# Interface replacements in a minibinder against a Bacteroides GH146 protein

The target is a glycoside hydrolase GH146 substrate-binding domain-containing protein from Bacteroides, possibly a single domain of it. The site consists mainly of strands, with adjoining loops, and the 66-residue binder pairs its third and fourth strands with them.

Target sequence: MKVIDNTPLQLVSTYCGSDGESCSFDIYVDGRLLKTITLKAQRSEELYDMKIDIPLEYTSEKDKVSVSFQSHKEKMIGRIFGVRIVKTE

Starting binder: GYLYIEINVLTDEGKKVTLRRFIEVDDNEYEFEPGPELTKEKDKNGKPPLIKSLTITITDVDDKHN

Backbone model:
Amino acid sequence: MKVIDNTPLQLVSTYCGSDGESCSFDIYVDGRLLKTITLKAQRSEELYDMKIDIPLEYTSEKDKVSVSFQSHKEKMIGRIFGVRIVKTE
Amino acid sequence: GYLYIEINVLTDEGKKVTLRRFIEVDDNEYEFEPGPELTKEKDKNGKPPLIKSLTITITDVDDKHN
Repeated sequence: MKVIDNTPLQLVSTYCGSDGESCSFDIYVDGRLLKTITLKAQRSEELYDMKIDIPLEYTSEKDKVSVSFQSHKEKMIGRIFGVRIVKTE
Repeated sequence: GYLYIEINVLTDEGKKVTLRRFIEVDDNEYEFEPGPELTKEKDKNGKPPLIKSLTITITDVDDKHN
């Protein structure tokens, strides 16, 4: 019945290629740091996906999890065009 | 099985957006899209708003009829 427990998850978030280093943030899972990210501006405004694995230790024995993106001081996360959670097989 | 997903977004301009979805879990991925709802209301430059904080809460939910 549980999906979060015992299945590694992948966070996929979609950004605009023009957002650059003023977009700097941390990603937490239930208050525990998962990843620190600074975006890098690309040559075009094409959208792109960023894939970040969520190890089982962050979700094990839980039926609820909270993923939080928090901008650094005087920074932004950027423009987010989509977010997906994917089961890894 | 079902997932309840709640997304809370705070934009740079101070707007708050909340999205809620129930998703049946038979697939390899669970997609929930703040993008379309965020892009509906453009900022003053005609672009989707910059995001200050974003929280995604994912809950395993039993199928209940009550």

All structures and outcomes are computed predictions, and none has been checked by experiment. Each candidate makes replacements in the reference, the best binder so far, and is compared with it.

## Strand pairing around target F69 and V83

The predicted effect of P34->L/L54->M on binding is favorable. Binder L34, in the first helix, gains a backbone hydrogen bond with target V83, plausibly because leucine has the amide hydrogen that proline lacks. On the fourth strand, M54 keeps leucine's contacts with target F69 and also reaches V83. Either replacement could be responsible, and both enter the reference.

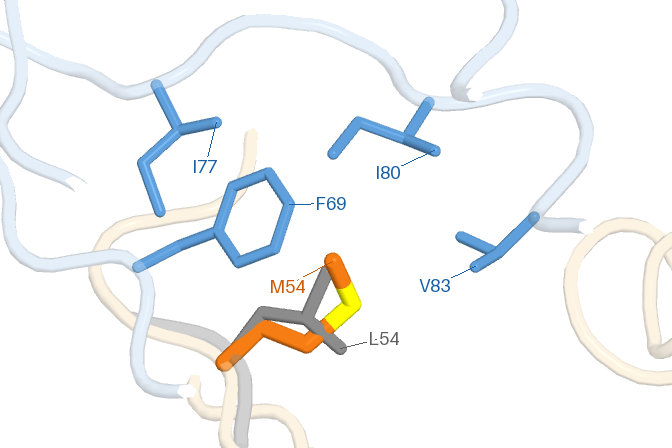
L54->M is shown near target F69, I77, I80 and V83, with the old side chain gray, the new one orange and target residues blue. These views use one predicted model apiece and draw its polar contacts as dashes; a bond that most other predictions lack is treated as absent in the text.

For M54->Y/I58->F, the computed verdict is worsened binding. Binder Y54 adds contact with target I80, while F58 adds target L9 and V67 to isoleucine's partners. However, binder K52 loses a backbone hydrogen bond with target S71. The larger rings may disturb the strand pairing, and neither is kept.

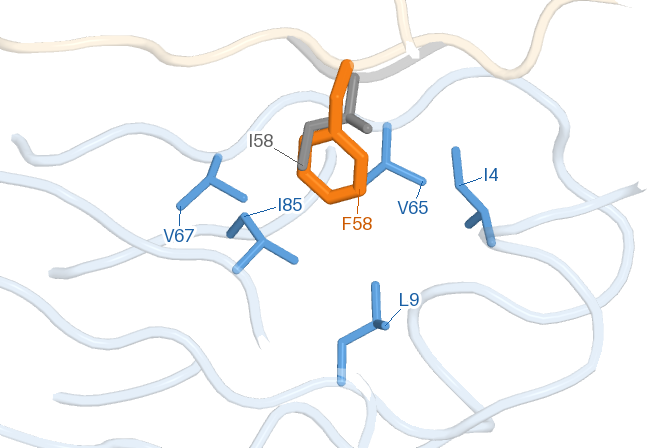
I58->F is shown among target I4, L9, V65, V67 and I85.

With E33->Q/M54->I included, the binder is expected to underperform the reference. Binder E33 rests against target R84, whereas Q33 only grazes V83. I54 retains target F69 but exchanges V83 for I80. The lost charge or the shorter, branched side chain could explain the decline.

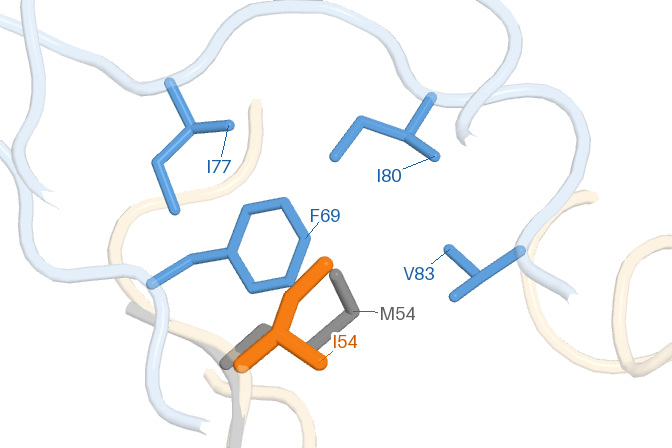
M54->I is shown beside target F69, I77, I80 and V83.

For F32->V, the predicted outcome is no change in affinity. This third-strand position gives up its packing and backbone hydrogen bond with target I85 and bonds to the V83 backbone instead. New hydrogen bonds from binder D27 and N28 to target K87 may compensate. The reference keeps F32.

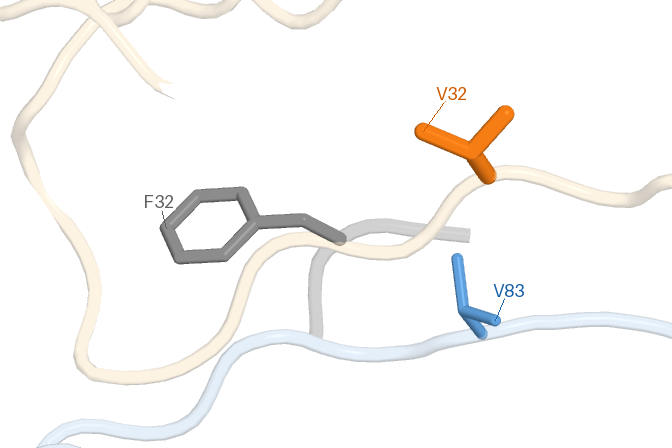
F32->V is shown near target V83, with the old binder laid onto the new pose.

## The margins of the paired strands

E24->P/S53->A probably makes no difference to modelled binding. Binder position 24 has no stable target contact with either side chain, and position 53 only brushes target F69, Q70 and I77 in both forms. Their marginal placement may explain the tolerance, and neither replacement is adopted.

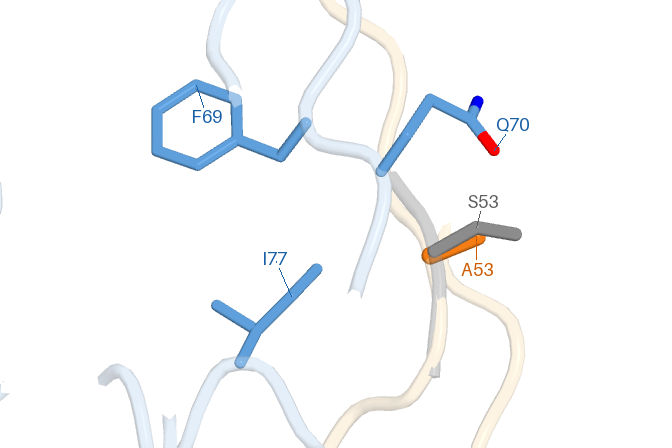
S53->A is shown beside target F69, Q70 and I77.

The computed effect of D60->A on binding is essentially null. Alanine at this fourth-strand position loses packing against target K2 and I4 and hydrogen bonds to the V3 and I4 backbone. Its own backbone still pairs with target D63, which may suffice in this setting. D60 stays.

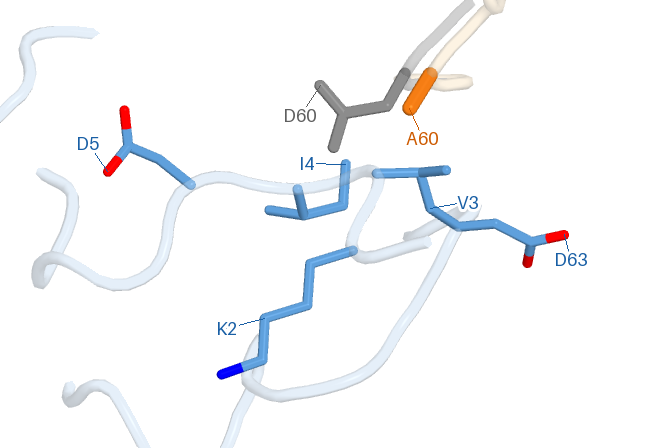
D60->A is shown with target K2, V3, I4, D5 and D63.

The verdict on D60->E is that predicted binding holds steady. Glutamate reproduces aspartate's contacts with target K2, V3, I4 and D63, suggesting room for a longer acid but no benefit from it. The reference is unchanged.

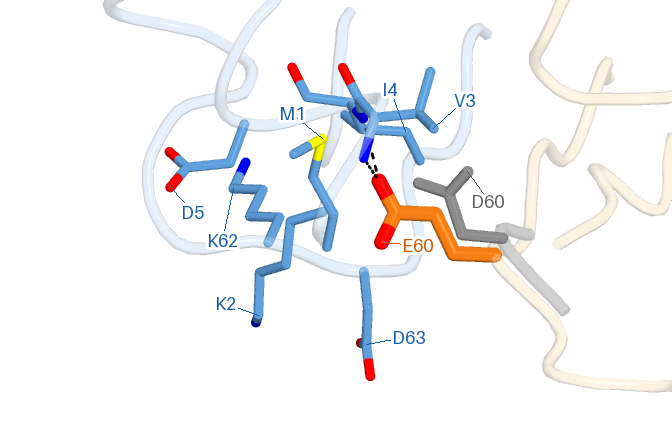
D60->E is shown with target M1 through D5, K62 and D63.

A binder carrying V25->W/T57->V is expected to track the reference closely. Binder loop residue W25 keeps valine's contact with target V3 and adds K87. Position 57 lies against target K64 with or without its hydroxyl, although binder T59 loses its contact there. These changes may offset each other, and neither replacement is retained.

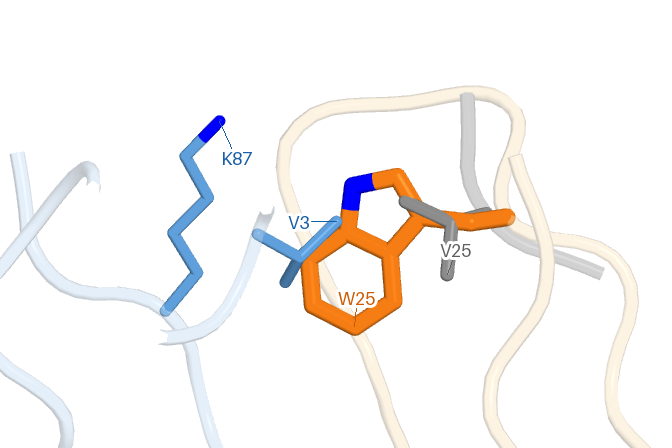
V25->W is shown beside target V3 and K87.

## Side chains along the third and fourth strands

Y30->E/I56->T gives a predicted loss of affinity. Binder position 30 remains in only faint contact near target I85 and K87, and position 56 keeps its backbone bond with target V67. The contacts do not explain the loss, though added polarity beside a hydrophobic surface is a possible cause.

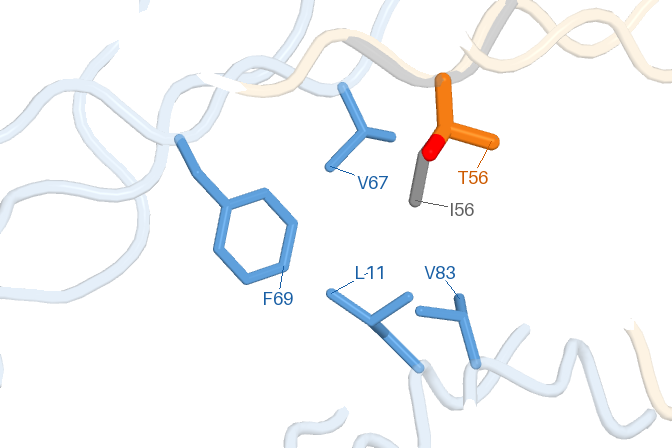
I56->T is shown among target L11, V67, F69 and V83.

E31->W/I51->S probably impairs binding, as modelled. Binder W31 lies against target R84 but forfeits glutamate's salt bridge with it and the contact with V86. S51 keeps target I77 but loses packing with I80 and the backbone bond with G78. Lost charge pairing, reduced hydrophobic cover or both may be responsible.

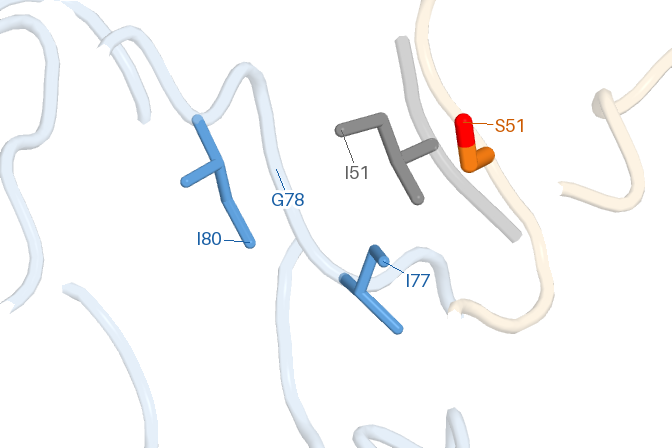
I51->S is shown beside target I77, G78 and I80.

F32->Q has an essentially null effect on predicted binding. Like valine, glutamine leaves target I85 and forms a backbone bond with V83, while binder D27 and N28 engage target K87. That such different side chains behave alike suggests the ring is dispensable here, although the reference retains it.

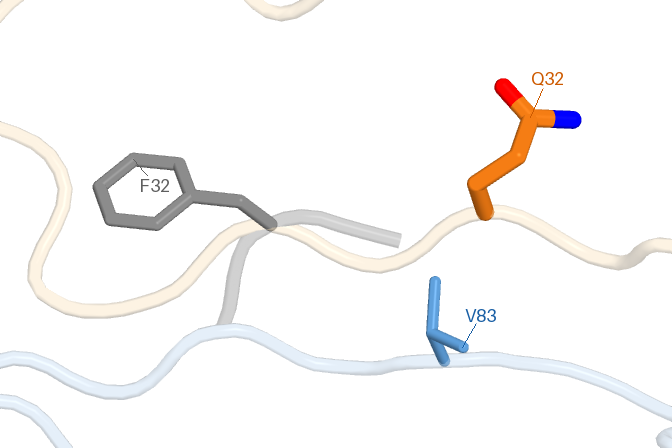
F32->Q is shown near target V83, with the old binder superimposed on the new pose.

## Target F81 and the flanking strands

For P36->K/P48->L, the computed verdict is improved binding. Binder P36 has no stable target contact, and K36 only skims target F81 and G82. Loop residue L48 still lies against target F81 but loses proline's backbone bond to R79. Elsewhere, binder L34 gains packing with target R84 and I85, and binder F32 with target V3. Removing one or both prolines may let the chain settle more closely. Both replacements join the reference.

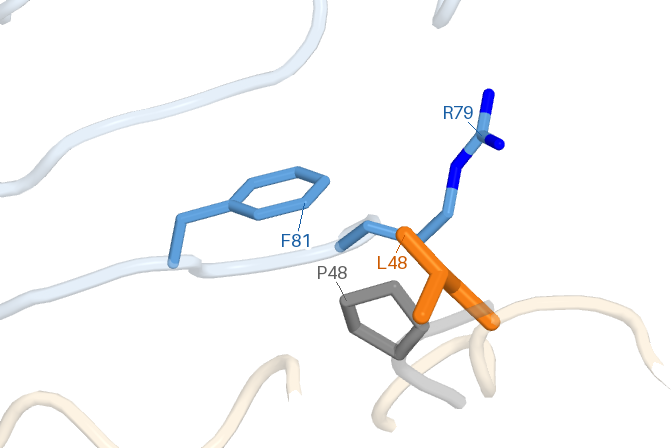
P48->L is shown beside target R79 and F81.

As long as it carries I56->L, the binder is predicted to fall behind the reference. Leucine preserves the backbone bond with target V67 and packing with V83, and adds F69, while binder L3 loses target V3. The local contacts offer no clear cause, but isoleucine's branching near the backbone may suit this strand better.

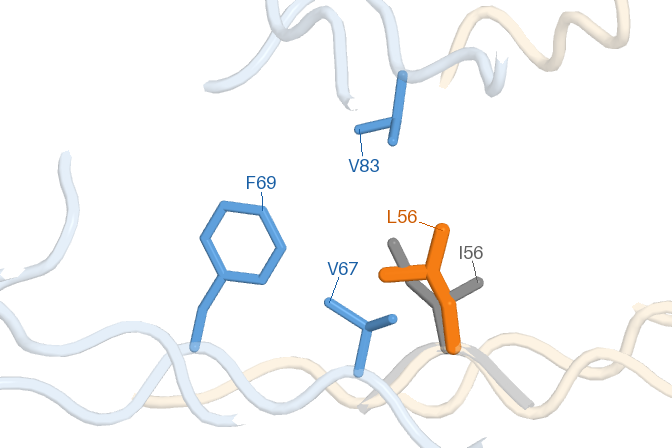
I56->L is shown among target V67, F69 and V83.

For E29->H, the predicted outcome is a loss of affinity. Binder E29 lightly touches target M1 and K87, whereas histidine makes no lasting contact, and binder F32 loses target V3 and K87. A negative charge may be useful near this lysine even without close packing.

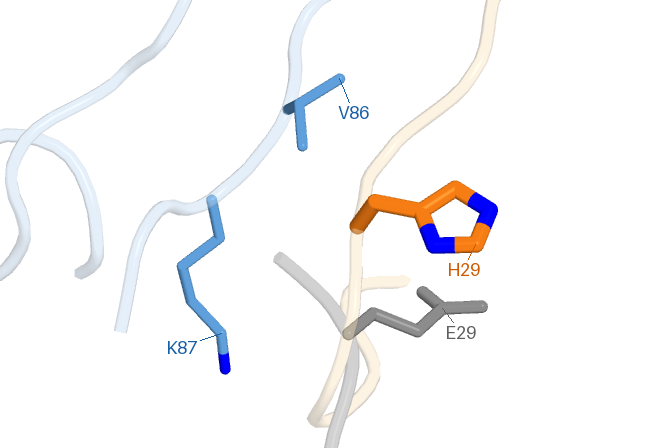
E29->H is shown near target V86 and K87, with the old binder laid onto the new pose.

## The binder's helix and the target's loops

L34->F/L50->Y probably weakens binding, according to the prediction. Binder Y50 keeps leucine's contacts with target M76 and G78, reaches C23, and hydrogen bonds to D19 and R79. F34 gains target I80 but loses the V83 backbone bond and packing with R84 and I85. Losses at the helix may outweigh gains at the binder's loop, but neither replacement is tested alone.

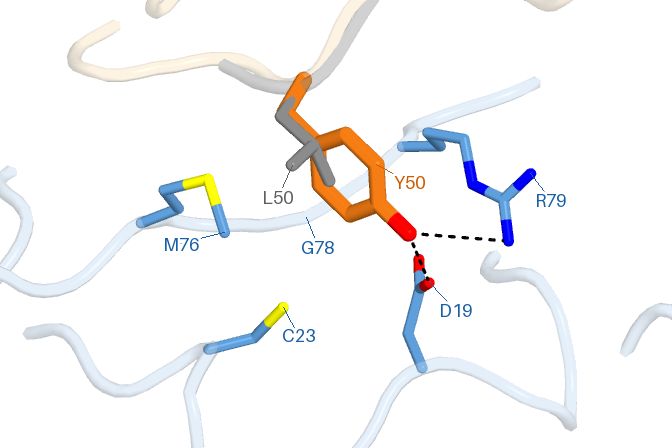
L50->Y is shown among target D19, C23, M76, G78 and R79.

The computed effect of G35->A on binding is favorable. The backbone bond of this helix residue moves from target V83 to F81, and alanine also packs against F81. Binder I5 gains target I85, and binder V25 and D27 bond to target K87, although binder E31 loses its salt bridge with target R84. The methyl group may both cover the aromatic surface and steady the helix. A35 enters the reference.

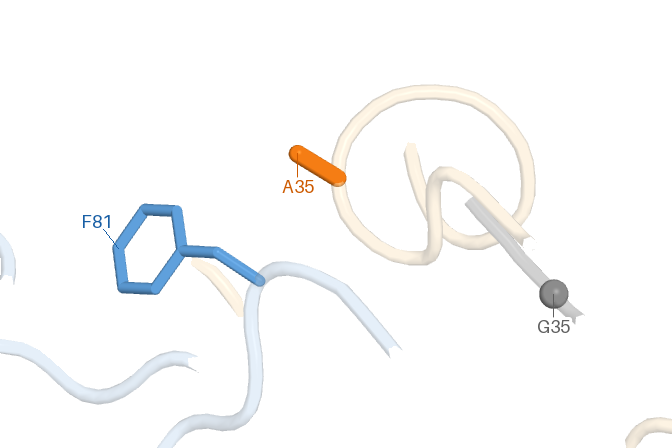
G35->A is shown beside target F81, with the old binder superimposed on the new pose.

The verdict on D60->A in this reference is worsened predicted binding. Alanine again keeps the backbone bond with target D63 and loses the bonds to V3 and I4, now also touching M1. Binder I5 loses target I85, and binder L34 loses target V83. Because the same replacement is neutral in the earlier reference, its cost appears to depend on the surrounding interface.

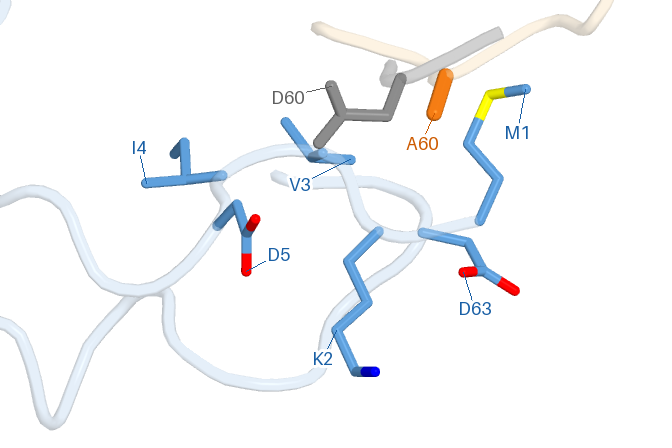
D60->A is shown with target M1 through D5 and D63.

## The interface as a whole

The best design combines P34->L/G35->A/P36->K/P48->L/L54->M. Its predicted binding is far better than that of the starting binder, and its interface is modelled with confidence.

Final binder: GYLYIEINVLTDEGKKVTLRRFIEVDDNEYEFELAKELTKEKDKNGKLPLIKSMTITITDVDDKHN

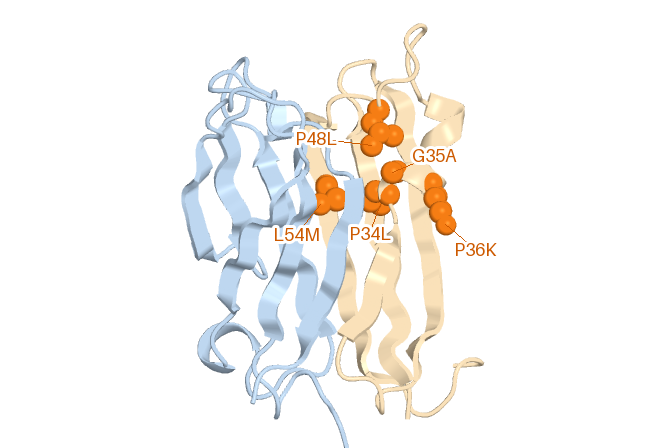
The final complex is shown with the target pale blue, the binder pale orange and side chains that differ from the start as orange spheres.

The predictions favor a binder that pairs backbones with target D63 through S71 and F81 through K87, and covers the hydrophobic surface between them. On the binder's fourth strand, the favored set is aliphatic: I51 against target I77 and I80, M54 against F69, I80 and V83, I56 against L11, and I58 against I4, V65 and I85. Around target F81, the predictions favor binder L34, A35 and L48, nonpolar residues in place of proline or glycine. Only the benefit of A35 is isolated, since the other retained replacements arrive in pairs.

At the margins, the predictions favor acids at binder position 29, which in the final model forms a salt bridge with target R84, and at position 60, which bonds to the backbone of target V3 and I4. Binder positions 24, 25, 32, 53 and 57 tolerate the replacements tried. The predictions argue against leucine at binder position 56 and, less certainly because the evidence comes from paired replacements, against polar residues at 51 or 56 and aromatic rings at 34, 54 or 58, even where these reach new target residues.